A histidine set in a helix, flanked in the fold by a threonine and several hydrophobic side chains, is the most distinctive residue of this site on a MaoC-like domain-containing protein from Actinomycetota. The binder was a nanobody, numbered here sequentially along its chain. All structures were computed, and every statement about binding rests on a prediction, not a measurement.

Target: MRIEVTEEFIRSGSSAFGVDVAVHHDRNAAQAAGLRHIIMSTPHLSALMEAVVVSTFGGRVRDLRISMIRPVFAGTTVEIDVAQTHAGWAVTMTDVEQPDRALCAAACS

Starting nanobody: QVQLVESGGGLVQAGDSLRLSCAASGRTISDYTVAWFRQAPGKEREFVAAIIWSDGSTYYADSVRGRFTISKDNAKNTVNLRMNSLKSEDTAIYYCAASLDNYYFLVELPAFYQYWGQGTQVTVSS

Structure prediction before any mutation:
């Protein structure tokens, strides 16, 4: 699944999950912290990955464990891939312009 | 809403040990990435240590590595900072901070944390 990560997408997701942290809302605060732009929050990413698994395979997702590898910046187009495993599903998110580098990964059952 | 309360600060001699605790009200502390920051008079707030909620990984500033230990106590619902071999330059107000994020490479940034305690004073006399 391919998604455009806009500023509005990040801000609305962070607000929906109650993650009121400046690096997710305020570009100037993110830049002062050394980030080139605002980034997606972990709860938003977890919910997105869960939704992709449910959309692809149905049923419920349990015990989703997400690893953050690189920031998911506003202005990035991401690809989300789901593969079936012995224990459930493996989910990866990549930048379409840098497909050899994962941004985050999750495992769930 | 989450409130963080620090405890355990005080006046100690150089070389002493001290243990700070951070408790969250309203939610389990294990749901958060928790960090300690400190601020001395006339200086910027600096990162001390963090523990990541998703895998329990720990991170330390170079100035405290080998002397300080961050840990979670799930039974007491606290995150603790054990400070050994204290030096006068460790004198500061110590703040507990928490985030629902688990970006391990952002733990040193104050802008990463949503909830902050009021701080506890640690004074190390020579």
């Amino acid at each position: 699944m391919r998604i455009e990560v806009t500023e509005e997408f990040i801000r609305s997701g962070s607000s929906a999950f109650g993650v009121d942290v400046a690096v997710h809302h305020d570009r100037n605060a993110a830049q002062a912290a050394g980030l080139r732009h605002i980034i997606m929050s972990t709860p938003h990413l977890s919910a997105l990955m869960e939704a992709v698994v449910v959309s692809t395979f149905g049923g419920r997702v349990r015990d989703l464990r997400i690893s953050m590898i690189r920031p998911v910046f506003a202005g990035t187009t991401v690809e989300i891939d789901v593969a079936q495993t012995h224990a459930g599903w493996a989910v990866t998110m990549t930048d379409v312009e840098q497909p050899d580098r994962a941004l985050c990964a999750a495992a769930c059952s | 809403q989450v409130q963080l309360v620090e405890s355990g600060g005080g006046l100690v001699q150089a070389g002493d040990s001290l243990r700070l605790s951070c408790a969250a009200s309203g939610r389990t502390i294990s749901d958060y990435t928790v960090a300690w920051f400190r601020q001395a008079p006339g200086k910027e707030r600096e990162f001390v240590a963090a523990i990541i909620w998703s895998d329990g990984s720990t991170y330390y500033a170079d100035s405290v590595r080998g002397r300080f230990t961050i840990s979670k106590d799930n039974a007491k619902n606290t995150v603790n900072l054990r400070m050994n071999s204290l030096k006068s330059e460790d004198t500061a107000i110590y703040y507990c901070a928490a985030s629902l994020d688990n970006y391990y490479f952002l733990v040193e940034l104050p802008a990463f944390y949503q909830y902050w305690g009021q701080g506890t004073q640690v004074t190390v006399s020579s």

In the starting model, the nanobody's CDR3 did nearly all the work. Its residues 100 to 105 ran past the target's His24 and Thr42 toward Met68, Arg70 and Pro71, while its Leu109 and Gln114 made outlying contacts.

## Variant 1

S54M + D101I + A111G + Q114H ranked far worse than the start, with no reliable docking. The binder's Asp101 had hydrogen-bonded to the target's His24 and Thr42, which an isoleucine side chain cannot do. Gln114 had also bonded to the backbone of target Gly18, so the blame could not be placed on one mutation.

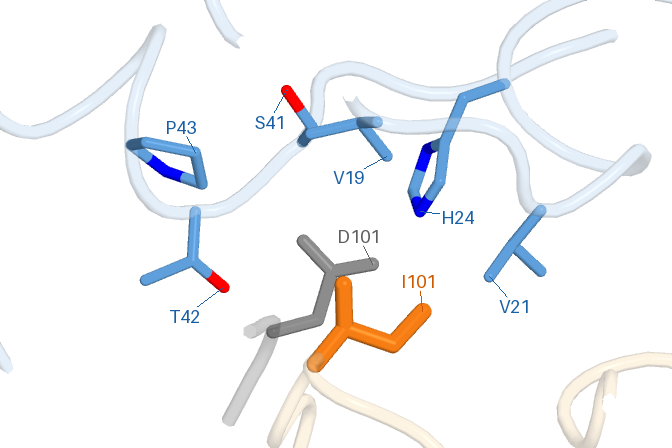
D101I beside target His24, Ser41 and Thr42, with the old side chain gray, the new one orange and target residues blue. Throughout, dashed lines are the polar contacts of just the one model drawn; only those that persist from model to model count as bonds in the text.

## Variant 2

With N102S + Y103L + F105Y + Q114N, predicted binding was far weaker. The binder's Asn102 had hydrogen-bonded to target Thr42 and the Ile66 backbone, Tyr103 had rested on Ile39 and Met68, and Phe105 on Arg70 and Pro71. Reshaping these neighbours together may have been too much, as no dependable pose remained.

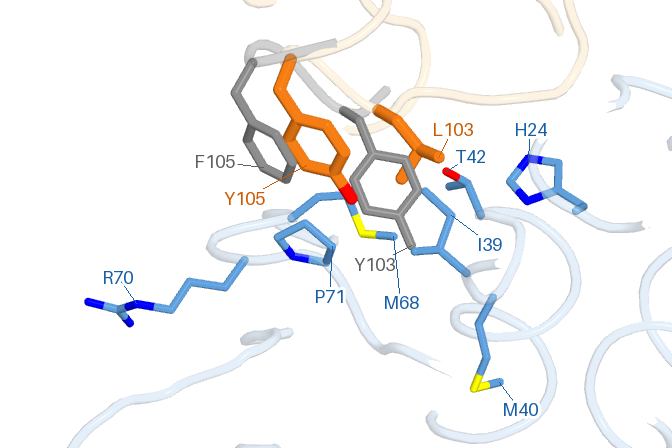
Y103L and F105Y near target Ile39, Met68, Arg70 and Pro71.

## Variant 3

D101N + F112V + Y113L + Y115M was predicted to impair binding severely, leaving the pose uncertain. The binder's three aromatics had made little or no target contact, though they may have supported the loop. Asparagine keeps the shape of Asp101 but loses its charge, which could matter beside target His24.

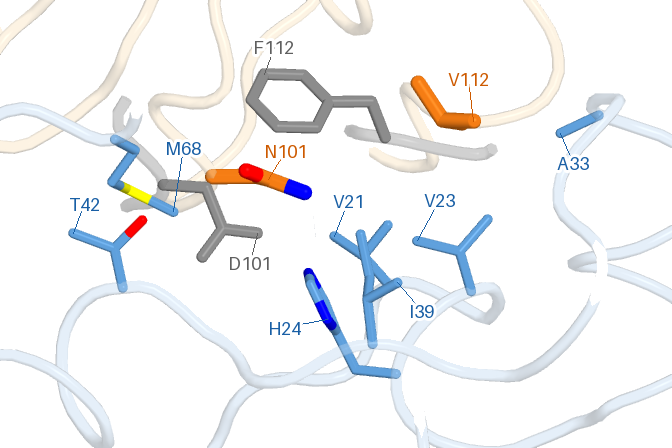
D101N and F112V with target Val21, His24 and Thr42.

## Variant 4

S54N + L100V + D101H + F105M was a far poorer predicted binder and found no convincing placement. Valine shortened the side chain that had met target Pro43, histidine put a bulky ring against target His24, and methionine removed the ring at Arg70 and Pro71. Any of these could have contributed.

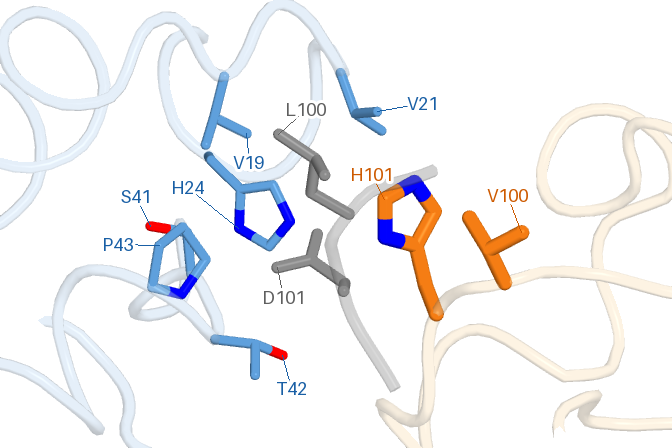
D101H and L100V near target His24, Thr42 and Pro43.

## Variant 5

F105A + L109V + Y113F + Y115V also ranked far worse. Asp101 and Asn102 were intact, yet the complex could not be modelled with confidence. Trimming the binder's Phe105 and Leu109 presumably withdrew packing from target Arg70, Pro71 and Ala33, suggesting that the central hydrogen bonds were not sufficient.

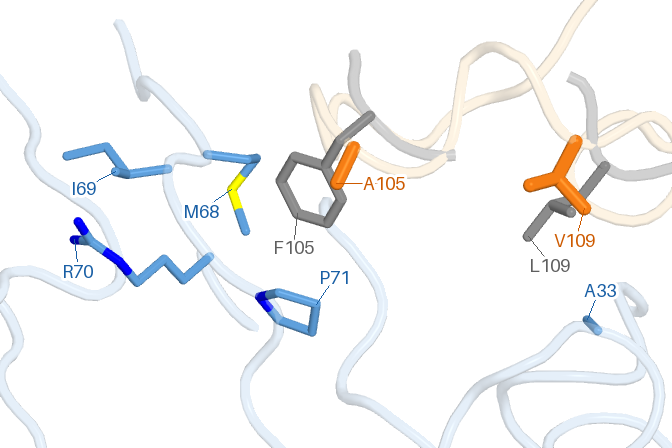
F105A and L109V with target Ala33, Arg70 and Pro71.

## Variant 6

N102D + Y104G + L109N + A111D was predicted to be damaging, though less drastically. The binder's Asp102 kept its hydrogen bonds to target Thr42 but lost the one to the Ile66 backbone, plausibly because a carboxylate cannot donate to a carbonyl. Gly104 gave up a light touch on target Met68 and Ile69, and polar Asn109 only grazed Ala33.

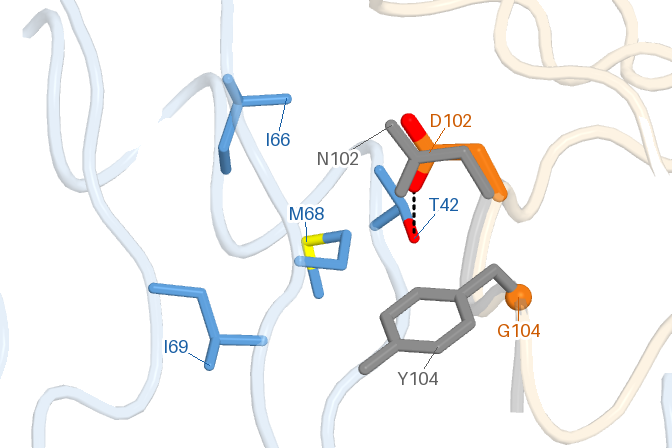
N102D and Y104G near target Thr42, Ile66, Met68 and Ile69.

## Variant 7

Predicted binding fell sharply with D101L + N102D + F105E + L109F, and no trustworthy pose emerged. Leucine removed the polar group facing target His24, while glutamate replaced the ring on Arg70 and Pro71. Any attraction between that glutamate and the arginine was apparently not enough to compensate.

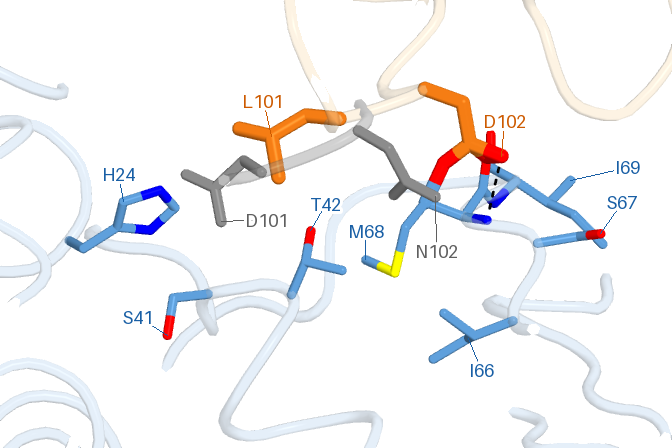
D101L and N102D with target His24, Thr42 and Ile66.

## Variant 8

L100W + Y103M + F105L + F112Y ranked far worse, again without a settled pose. It put a much larger residue by target Pro43 and removed the binder's rings from both the Ile39 and Met68 patch and the Arg70 and Pro71 loop. Hydrophobic character alone did not seem to suffice.

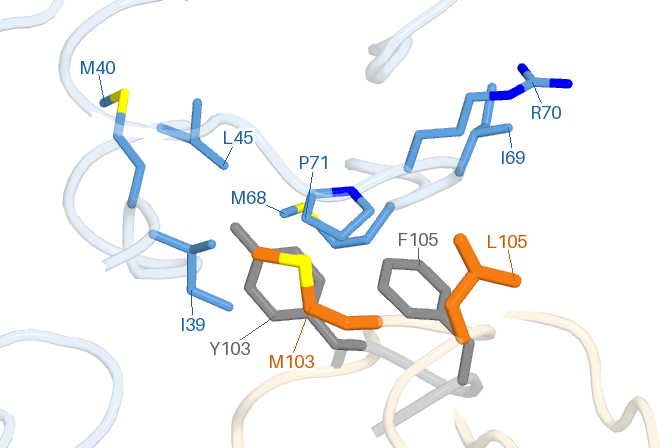
Y103M and F105L near target Ile39, Met68, Arg70 and Pro71.

## Variant 9

Y103F alone gave a poorer predicted binder. The ring still lay against target Ile39 and Met68, but without its hydroxyl the hydrogen bond to the Met40 backbone disappeared. The binder's Asp101 also stopped packing against target His24. In this setting, nothing appeared to repay those losses.

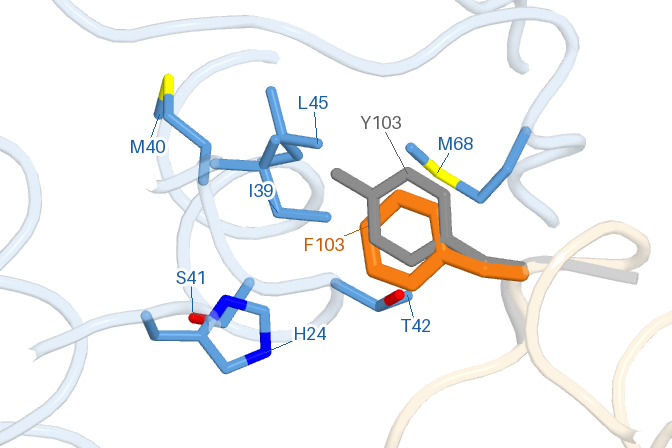
Y103F among target His24, Ile39, Met40 and Met68.

## Variant 10

F105L by itself was predicted to be severely damaging, and the model no longer docked reliably. A flat phenyl ring can lie against the target's Pro71 and the long side chain of Arg70 in a way that branched leucine probably cannot. This loss may also help explain the earlier variants that altered Phe105.

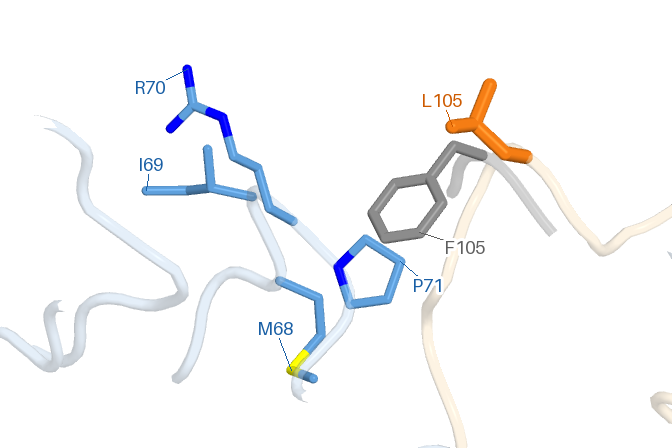
F105L beside target Arg70 and Pro71.

## Variant 11

L100P ranked far better and became the best design so far. The binder's Leu100 had packed against target Pro43, whereas proline reached Val19 as well. Gln114 gained a hydrogen bond to the backbone of target Asp20, although Asp101 lost its bond to the Thr42 side chain. Proline restricts the backbone, so it may have held CDR3 in a shape suited to the site.

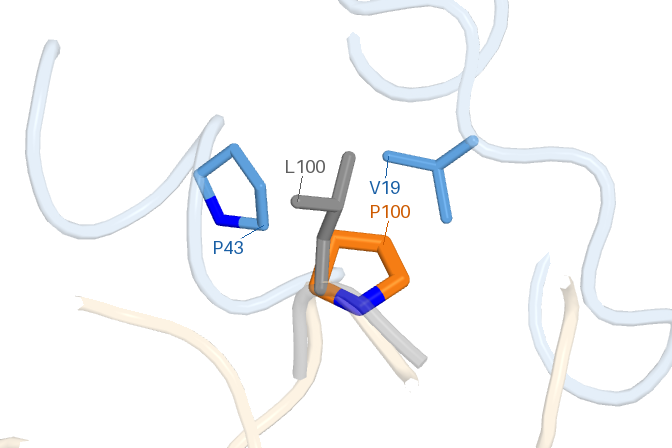
L100P with target Val19 and Pro43.

## Variant 12

Added to the Pro100 design, S54G + Y103F + A111I + F112S was predicted to improve binding, and all four mutations were carried forward. The binder's Phe103 again lost the bond to target Met40, but now packed against His24 and Ser41 as well as Ile39 and Met68. Ile111 reached target Ala29, where alanine had only brushed Val21, and Ser112 remained marginal.

Gly54 lost a backbone bond to target Arg65, while the binder's Trp53 settled against Thr42 and Ile66 and Asn102 gained a bond to Thr42. Y103F had ranked worse alone, so either its new surroundings suited it or the other mutations outweighed its cost.

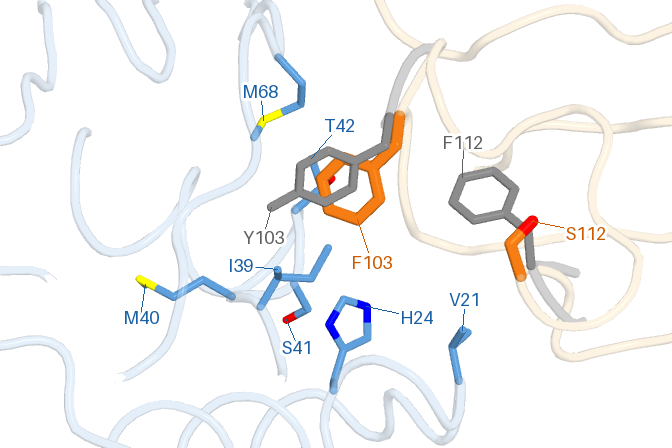
Y103F and F112S with target Val21, His24, Ile39, Ser41 and Met68.

## Variant 13

P100I + D101S + F103W + L106R made predicted binding far weaker than in the best design so far, with no credible pose. It removed the proline, shortened the residue bonded to target His24 and enlarged a closely surrounded ring. It also put a charge where the binder's Leu106 had met target Leu35. These effects could not be separated.

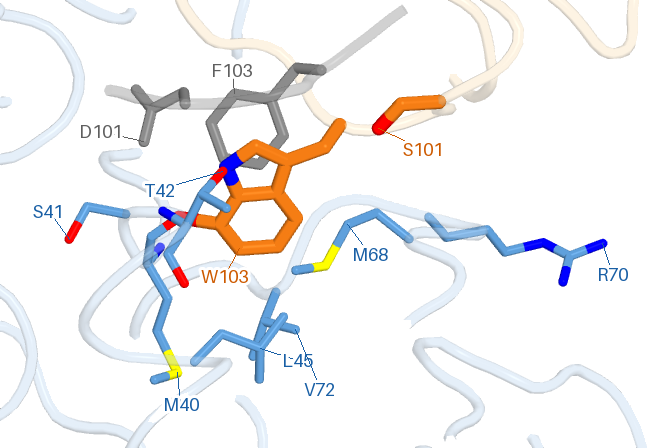
F103W and D101S near target Met40, Thr42, Leu45 and Met68.

## Variant 14

D55W was predicted to be tolerated, ranking about level with the best design so far, and was not kept. The binder's Asp55, in CDR2, had made no consistent contact. Tryptophan packed against target Arg65 and hydrogen-bonded to Ser67, but the new contacts brought no evident advantage.

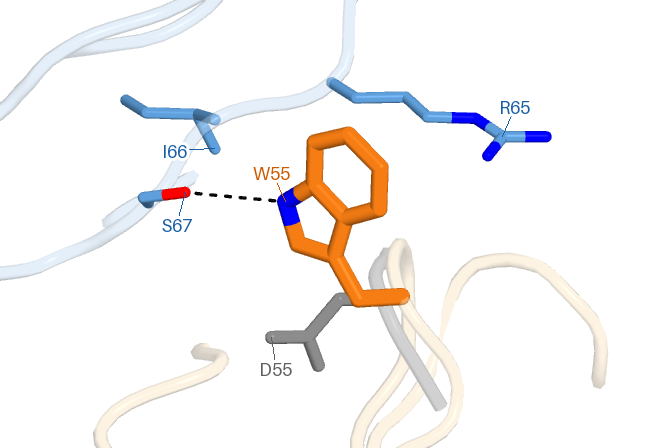
D55W beside target Arg65 and Ser67.

## Variant 15

D31T + W53G + D55W + Y104P ranked better and became the best design so far. The binder's Trp55 packed against target Arg65 and Ser67 and bonded to the latter, while Gly53 gave up the old tryptophan's contacts with Thr42 and Ile66. Pro104 exchanged tyrosine's packing and hydrogen bond at target Ile69 for packing on Met68. Position 31 stayed clear of the target.

The binder's Phe103 now reached target Leu45, though Asn102 lost its side-chain bonds to Thr42 and the Ile66 backbone. Since D55W alone had been neutral, the gain probably required at least one of its companions, perhaps through closer seating of CDR3.

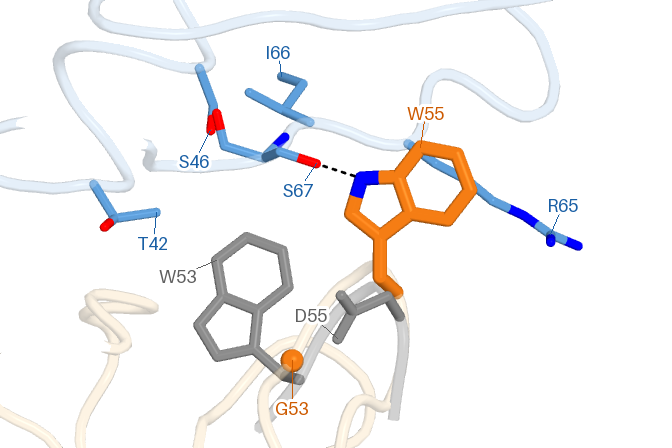
D55W and W53G with target Thr42, Arg65, Ile66 and Ser67.

## Variant 16

P100V + L109Q + S112R + Q114D was a far poorer predicted binder than that design, and its placement was unreliable. The binder's Gln114 had bonded to the backbone of target Gly18 and Asp20. Aspartate is shorter, cannot donate such bonds and may have been repelled by Asp20. Losing Pro100 and the leucine on target Ala33 could have added to the damage.

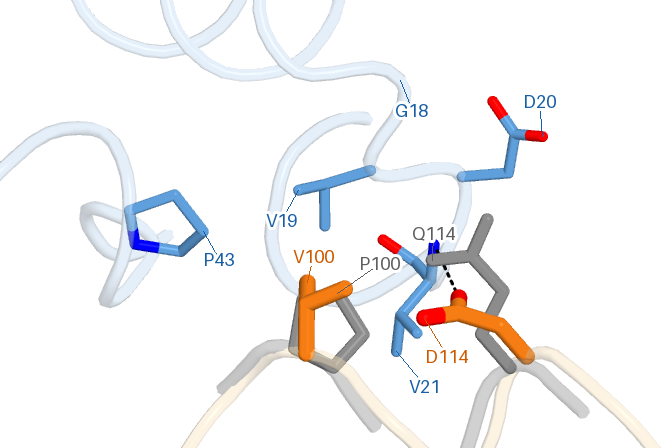
Q114D and P100V near target Gly18, Val19, Asp20 and Pro43.

## Variant 17

N102D + P104T + L106T + L109I ranked far worse, yielding no dependable complex. It placed a charge beside target Thr42 and removed the proline on Met68. It also replaced the binder's leucines on target Leu35 and Ala33 with beta-branched residues, which may have fitted less well or distorted the loop.

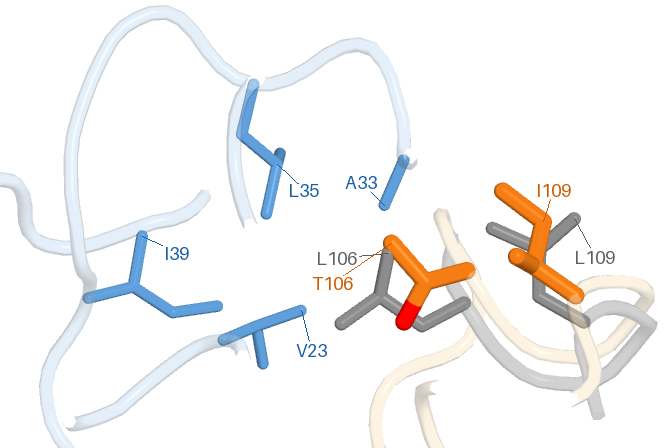
L106T and L109I with target Ala33, Leu35 and Ile39.

## What the target wants

The best design overall was variant 15, which ranked far better than the start and had a confidently predicted interface. It carried D31T + W53G + S54G + D55W + L100P + Y103F + Y104P + A111I + F112S.

Final nanobody: QVQLVESGGGLVQAGDSLRLSCAASGRTISTYTVAWFRQAPGKEREFVAAIIGGWGSTYYADSVRGRFTISKDNAKNTVNLRMNSLKSEDTAIYYCAASPDNFPFLVELPISYQYWGQGTQVTVSS

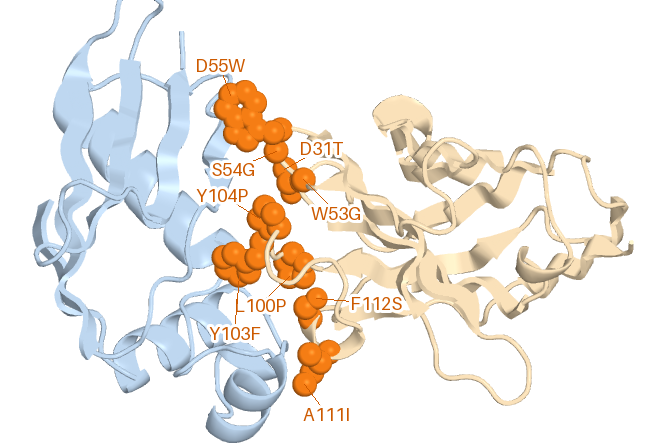
The whole final complex, with the target pale blue, the binder pale orange and side chains that differ from the start as orange spheres.

The predictions favored a CDR3 with a polar centre and well-fitted hydrophobic side chains around it. The clearest evidence was for proline at binder position 100, against target Val19 and Pro43, and phenylalanine at 105, against Arg70 and Pro71. Between them, the favored designs kept Asp101 bonded to target His24 and the Thr42 backbone, and Asn102 bonded through its own backbone to Thr42. Position 103 suited a phenyl ring against target Ile39 and Met68, with the value of a hydroxyl possibly depending on context.

At the edges, the best model placed Pro104 on target Met68, Leu106 on Leu35, Leu109 on Ala33, Ile111 on Ala29 and Trp55 on Arg65 and Ser67, with Gln114 bonded to the Gly18 and Asp20 backbone. None of these was shown to be advantageous alone.

The predictions argued most directly against giving up the ring at 105. Replacing Asp101, Asn102 or Gln114, or making the leucines polar, also accompanied weaker predicted binding, though always alongside other mutations.